Biochemist: The target is the probable chemoreceptor glutamine deamidase CheD from Cupriavidus metallidurans.

Target sequence: MMRGTPQMPEAIATRKYFDREFDRQAIKLLPNEYYVTAEDVVLTTVLGSCVSACIRDEVAGVGGMNHFMLPDDENAGADRMLSTSMRYGCYALEVLINELLKMGARRERLEAKVFGGGAVLANMTTLNIGDRNADFVLKYLRTEEVRVAAQDLRGPHARRVSYFPRTGLALVRRLTRQDDTVGIEREERALARALSTSTKAPARGAVELFTRQTTARIPT

Starting minibinder: MMSREALAEEFLSQLQKNGNSVIIMNDDESRFFEELIKAIAREGTMEAFERALEAFLTVLRKR

All structures and effects on binding here are computed, not measured.

For the first trial, can you help me understand how R4F, E5N, E9K and M25Q affect recognition of the target?

Structural biologist: Predicted recognition suffers, so the start remains the parent sequence, the best design so far. There, binder Glu9 forms a salt bridge with target Arg24, and binder Met25 rests against target Arg173. Lysine might repel Arg24, but the variant cannot be placed reliably, and no single edit can be blamed.

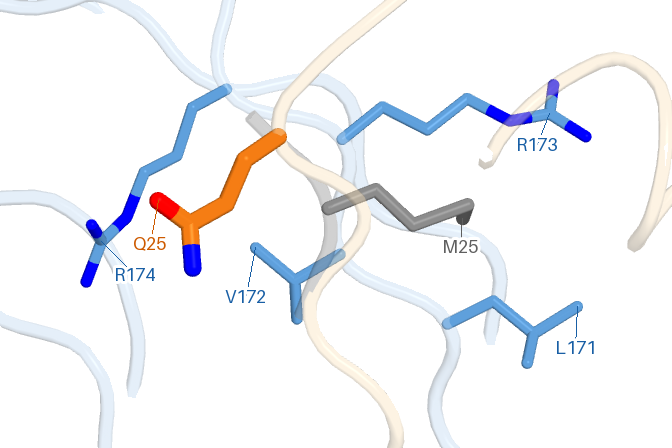
M25Q near target Leu171 to Arg174, with the old side chain gray, the new one orange and target residues blue. These views use one predicted model apiece and draw its polar contacts as dashes; the text goes by what most predictions agree on, which may be fewer bonds.

Biochemist: R4W, A8Y and N20Q would impair recognition. True?

Structural biologist: True, as modelled. In the parent sequence, Arg4 hydrogen-bonds to the backbone of target Arg20, Ala8 sits against target Phe22, and Asn20 grazes target Leu169. Two new aromatics may crowd the binder's first helix against the target, though the resulting arrangement is uncertain.

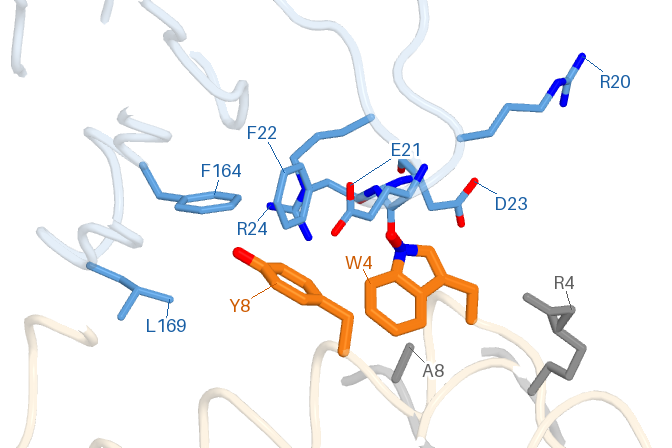
R4W and A8Y near target Arg20 and Phe22, with the old binder laid onto the new pose.

Biochemist: If I dropped the trial with I23K and I24E, would I miss a better binder?

Structural biologist: No, predicted binding declines sharply. Both isoleucines lie on a binder strand that pairs with a target strand. Ile23 covers target Leu171, while Ile24 meets target Asp152, Val172 and Arg174. No dependable pose emerges, but charges probably suit these partly hydrophobic sites poorly.

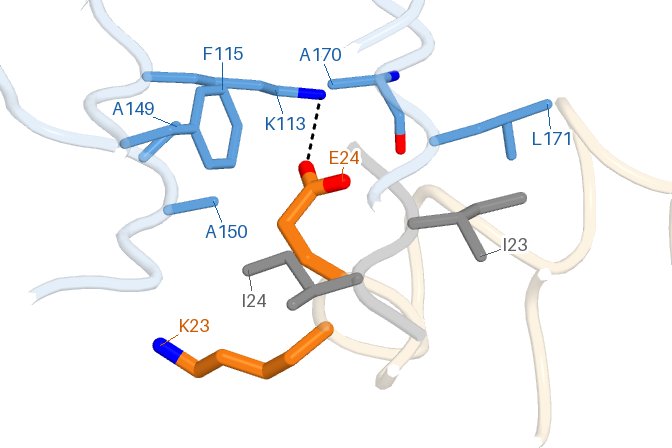
I23K and I24E with target Phe115, Ala170 and Leu171, the old binder overlaid on the new pose.

Biochemist: Is it true that S21Y and F33E would leave binding unaffected?

Structural biologist: No, binding is expected to drop steeply. Binder Ser21, in a loop, hydrogen-bonds to target Lys113, and Phe33, on the binder's second helix, contacts target Phe22, Leu171 and Arg173. Crowding the loop or burying a charge could be responsible, but the model settles on no clear complex.

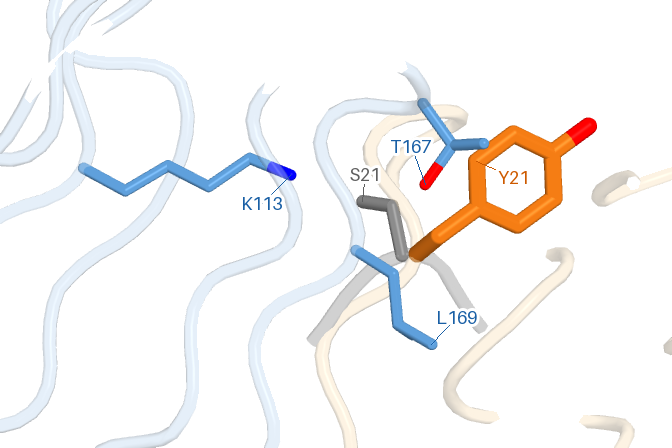
S21Y beside target Lys113, Thr167 and Leu169.

Biochemist: Tell me whether the variant with R4T, E5Y and L12F binds better or worse than the parent sequence.

Structural biologist: Worse, by prediction. Binder Thr4 meets target Glu21 and Phe22, and Tyr5 reaches target Arg24, Phe164 and Thr167. However, binder position 12 trades target Phe22 and Phe164 for Leu171, and binder Glu9 loses its salt bridge. The first helix seems to sit differently and less favorably.

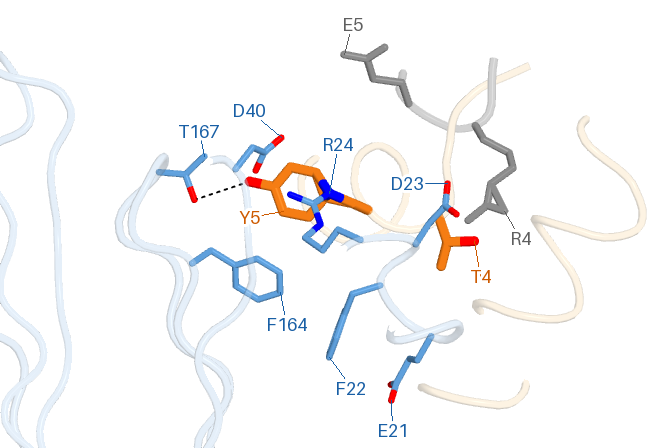
E5Y and R4T near target Phe22, Arg24 and Phe164, with the old binder superimposed on the new pose.

Biochemist: I wonder what L12V and I23L do to recognition.

Structural biologist: Predicted recognition is essentially the same. Binder Leu23 preserves the strand pairing and the contact with target Leu171. The shorter Val12 loses its hold on the target, but the binder shifts and brings its Ile37 and Ala41 onto target Phe22, perhaps compensating.

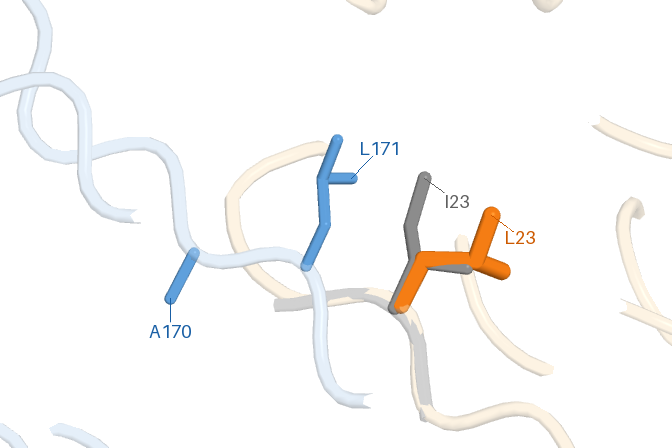
I23L beside target Ala170 and Leu171.

Biochemist: Suppose I say L12F, S21G and I24V would impair recognition. Is that true?

Structural biologist: Not true; modelled recognition holds steady. Binder Gly21 gives up a side-chain hydrogen bond to target Lys113 but retains the backbone bonds, and Val24 keeps isoleucine's partners. Binder Phe12 touches target Phe22 but no longer Phe164.

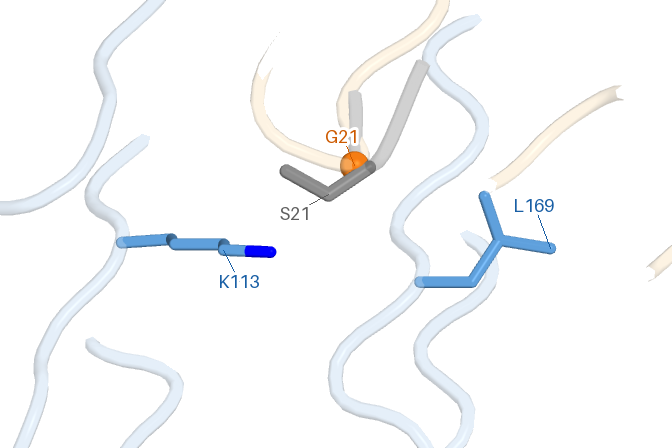
S21G near target Lys113 and Leu169.

Biochemist: I'm tempted to leave out I24L with N26S. Would I be missing a better binder?

Structural biologist: No, it is predicted to bind about the same. Binder Leu24 still lies against target Asp152 and Val172, though it loses Arg174. Binder position 26, in a loop, only brushes that arginine with either side chain, so probably contributes little.

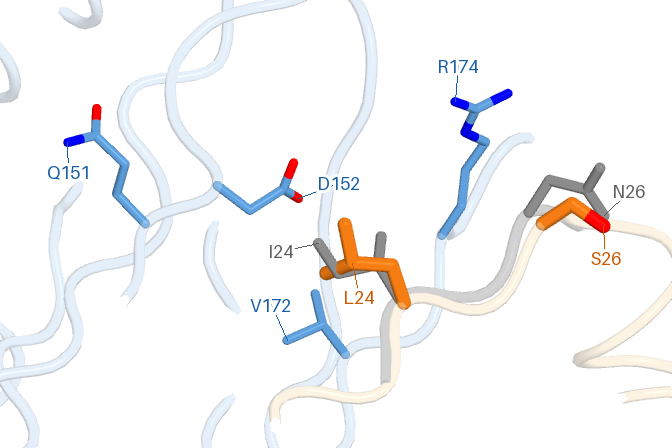
I24L and N26S near target Asp152, Val172 and Arg174.

Biochemist: Would E5Y, E9D and S21G leave binding unaffected?

Structural biologist: No, predicted binding rises, and this becomes the parent sequence. Binder Tyr5 lies against target Asp23, where glutamate put two negative charges together. Binder Asp9 keeps the bridge to target Arg24, and Gly21 keeps its backbone bonds. The binder's Leu12, Leu15 and Gln16 also gain contacts with target Leu169. Relieving repulsion may help, but E5Y also appears in a losing combination, so the credit belongs to the set.

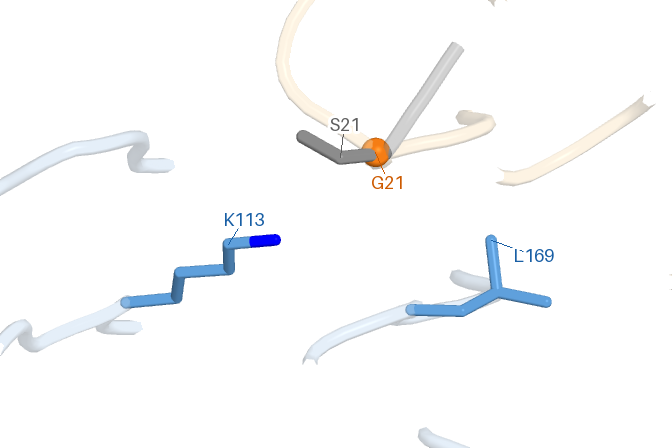
S21G alongside target Lys113 and Leu169.

Biochemist: With L12F, I24V, S30W and R31D, does the design bind the target more or less tightly than that parent sequence?

Structural biologist: More tightly in the predictions, and all four carry forward. Binder Ser30 touches only target Arg173, whereas Trp30 spans Phe22, Leu171 and Arg173. Binder Asp31 adds a salt bridge to target Arg177. Phe12 retains target Phe22, and Val24 keeps its position's contacts. Those two edits also appear in a neutral trial, so I suspect the second helix, where a broad ring covers a hydrophobic patch and an acid complements a basic loop.

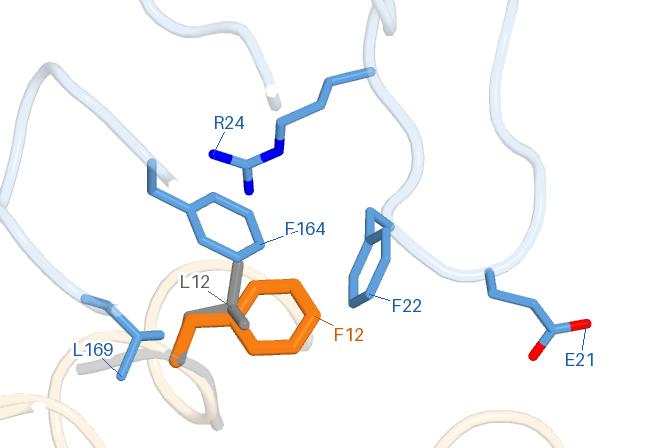
L12F among target Phe22, Arg24, Phe164 and Leu169.

Biochemist: Help me understand how F12M and W30K affect recognition.

Structural biologist: Predicted recognition suffers badly. Binder Met12 reaches target Phe22, Phe164 and Leu169. Binder Lys30 forms a salt bridge with target Glu21 but abandons Phe22 and Leu171. The charge pair may be a poor substitute for the ring, although neither edit is tested alone.

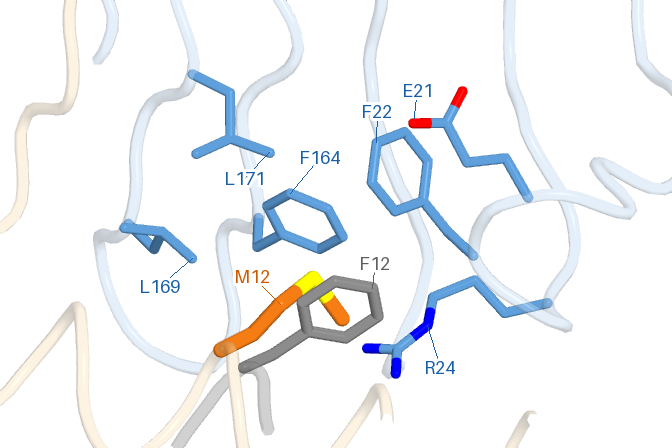
F12M near target Phe22, Phe164 and Leu169.

Biochemist: True or false: N20W, M25T and W30Q would impair recognition.

Structural biologist: True, and the computed loss is large. Binder Trp20 loses a backbone bond to target Lys113. Thr25 maintains the binder's strand pairing but leaves target Leu171, and Gln30 hydrogen-bonds to target Glu21 instead of covering Phe22 and Leu171. Thinner hydrophobic packing is a plausible cause.

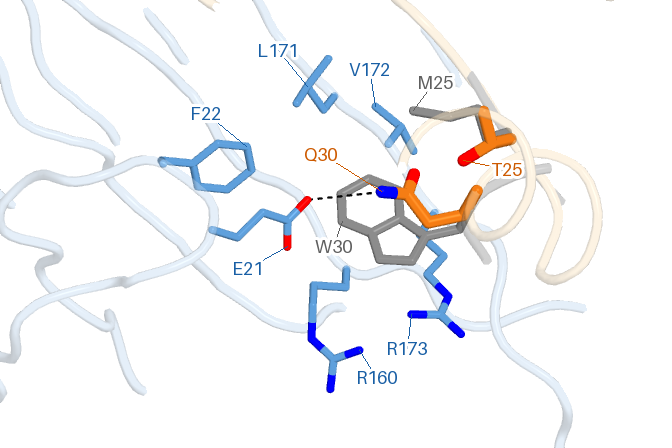
M25T and W30Q near target Glu21, Phe22, Leu171 and Arg173.

Biochemist: Would dropping N20E with W30E from the panel cost me a better binder?

Structural biologist: No, drop it; modelled binding falls a long way. Binder Glu20 keeps the backbone bond to target Lys113. Glu30, however, loses the ring's contacts with target Phe22 and Leu171 and brings a like charge near target Glu21, probably compounding the damage.

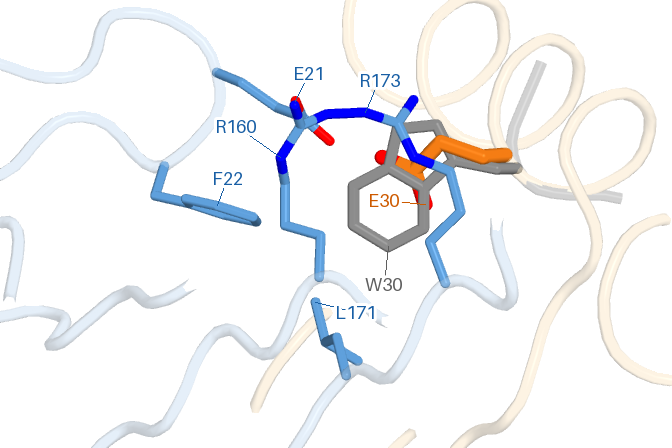
W30E beside target Glu21, Phe22, Leu171 and Arg173.

Biochemist: Is binding unaffected by R4T and A8I?

Structural biologist: No, it is predicted to rise, and both edits join the parent sequence. Neither old residue has a lasting target contact at this stage. Binder Ile8 now rests on target Asp23, which Thr4 just grazes. Binder Tyr5 gains a hydrogen bond to target Asp40, and Asp9 a salt bridge to target Arg166, suggesting a better-seated first helix.

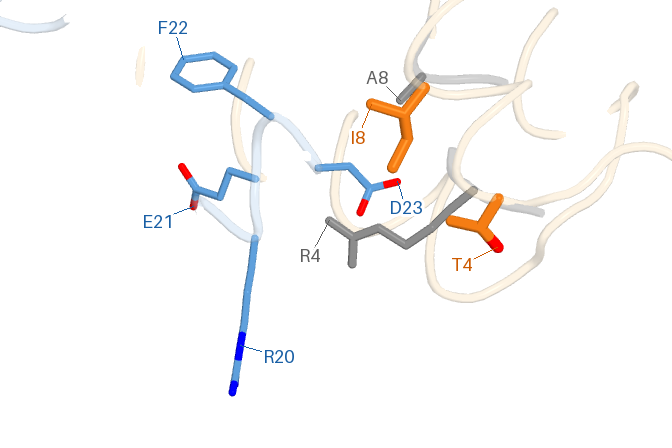
A8I and R4T near target Arg20 to Asp23.

Biochemist: Tell me whether the variant with V22T and I37L binds the target better or worse than the parent sequence.

Structural biologist: Better, as computed, so both are kept. On the binder's strand, Thr22 retains valine's packing against target Phe115 and Ala150, adds Ala170 and hydrogen-bonds to Lys113, as suits a similar shape bearing a hydroxyl. On the second helix, Leu37 reaches target Phe22 as well as Glu21. Either edit could contribute.

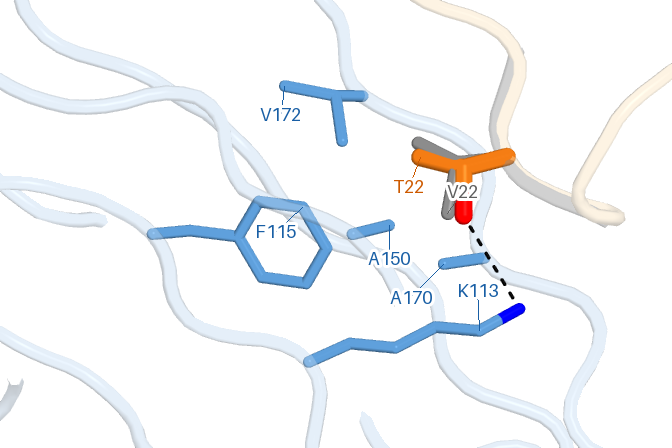
V22T among target Lys113, Phe115, Ala150 and Ala170.

Biochemist: I wonder how recognition responds to T22V and D27E.

Structural biologist: It looks essentially the same in the model, so the parent sequence stands. Binder Val22 packs against target Lys113 instead of hydrogen-bonding to it, hinting that the hydroxyl is dispensable. Binder Glu27 preserves aspartate's salt bridges to target Arg173 and Arg177.

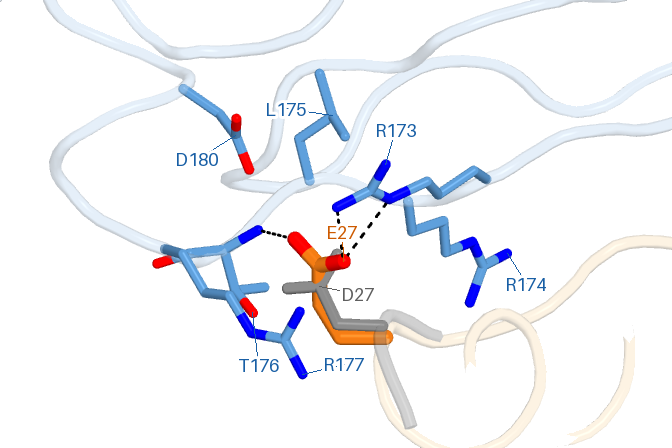
D27E near target Arg173, Thr176, Arg177 and Asp180.

Biochemist: D27W and K38R would impair recognition. True?

Structural biologist: Not true; predicted recognition stays level, and neither edit is kept. Binder Trp27 only skims the target, giving up aspartate's salt bridges and hydrogen bonds, while binder Asp28 and Asp31 lose their bridges to target Arg177. Binder Arg38 gains one with target Glu21. That may compensate, but the contacts don't fully explain the tolerance.

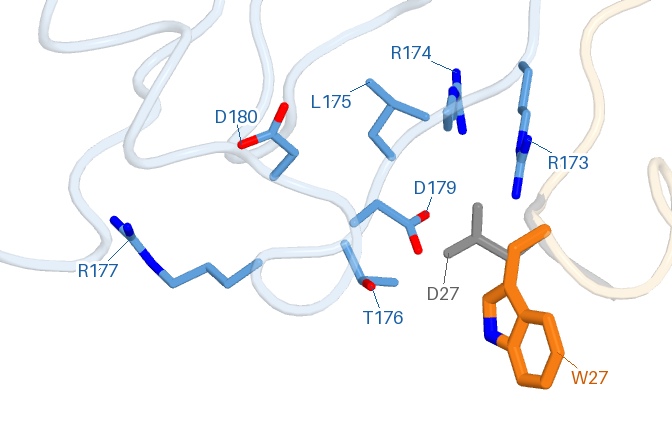
D27W near target Arg173, Thr176, Arg177 and Asp179.

Biochemist: I'm tempted to skip Y5K with F56I. Would I miss a better binder?

Structural biologist: No, binding is expected to decline. Binder Lys5 replaces tyrosine's hydrogen bond to target Asp40 with a salt bridge, but sits near the positive target Arg24, and binder Asp9 loses target Arg166. Position 56, on the binder's third helix, makes no lasting contact with the target either way, so any effect there may come through the fold.

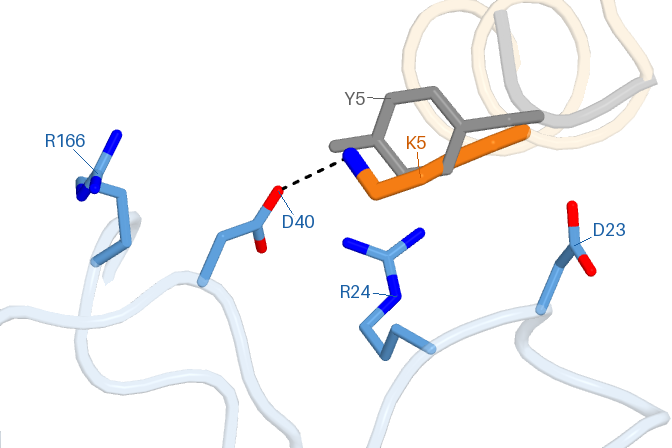
Y5K among target Asp23, Arg24, Asp40 and Arg166.

Biochemist: With Q16D, V24L and W30I, does the design bind better or worse than the parent sequence?

Structural biologist: Far worse, by prediction. The edits replace binder Gln16, which contacts target Thr167 and Leu169, and the broad ring of Trp30. Leucine at binder position 24 is tolerated in an earlier trial, making the other two likelier causes, though there is no trustworthy pose to check.

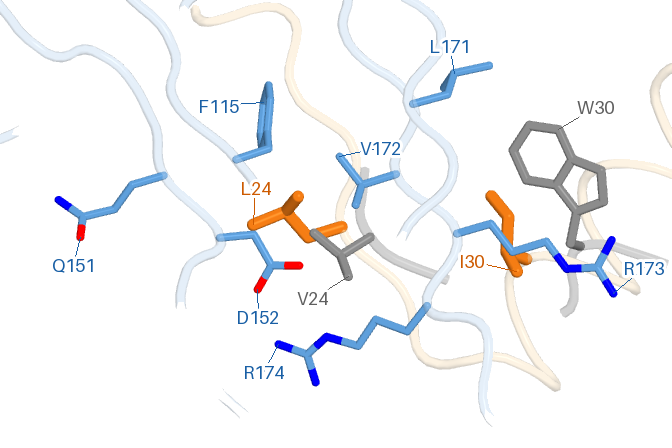
V24L and W30I near target Asp152, Leu171, Val172 and Arg173.

Biochemist: Which design ranks best overall?

Structural biologist: The parent sequence carrying R4T, E5Y, A8I, E9D, L12F, S21G, V22T, I24V, S30W, R31D and I37L. Its interface is confidently modelled, and its predicted binding is far better than the start's.

Final sequence: MMSTYALIDEFFSQLQKNGNGTIVMNDDEWDFFEELLKAIAREGTMEAFERALEAFLTVLRKR

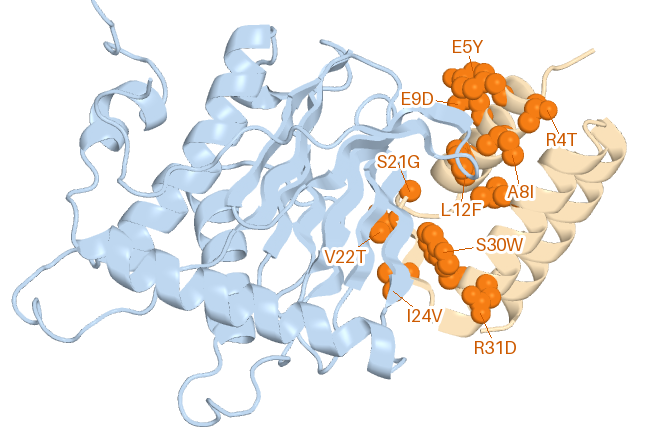
The whole final complex, with the target pale blue, the binder pale orange and side chains that differ from the start as orange spheres.

Biochemist: So what does this target want from a binder?

Structural biologist: The predictions favor a backbone at binder positions 21 to 25 that pairs with target Ala170, Val172 and Arg174. That stretch suits a small residue at 21, threonine or valine at 22, aliphatic side chains at 23 and 24, and methionine at 25.

They also favor hydrophobic cover over target Phe22, Leu169 and Leu171, supplied by binder Ile8, Phe12, Trp30, Phe33 and Leu37. Every trial replacing Trp30 fares far worse, although each includes other edits. At the edges, the best design has Tyr5 by target Asp40, Gln16 by target Thr167, and an acid at 9 facing target Arg24 and Arg166. Acids at binder 27, 28 and 31 complement target Arg177, though those bridges appear replaceable.

The predictions argue against combinations that put charges at binder 23, 24, 30 or 33, lysine at 5 or 9, or bulky aromatics at 4, 8 or 21.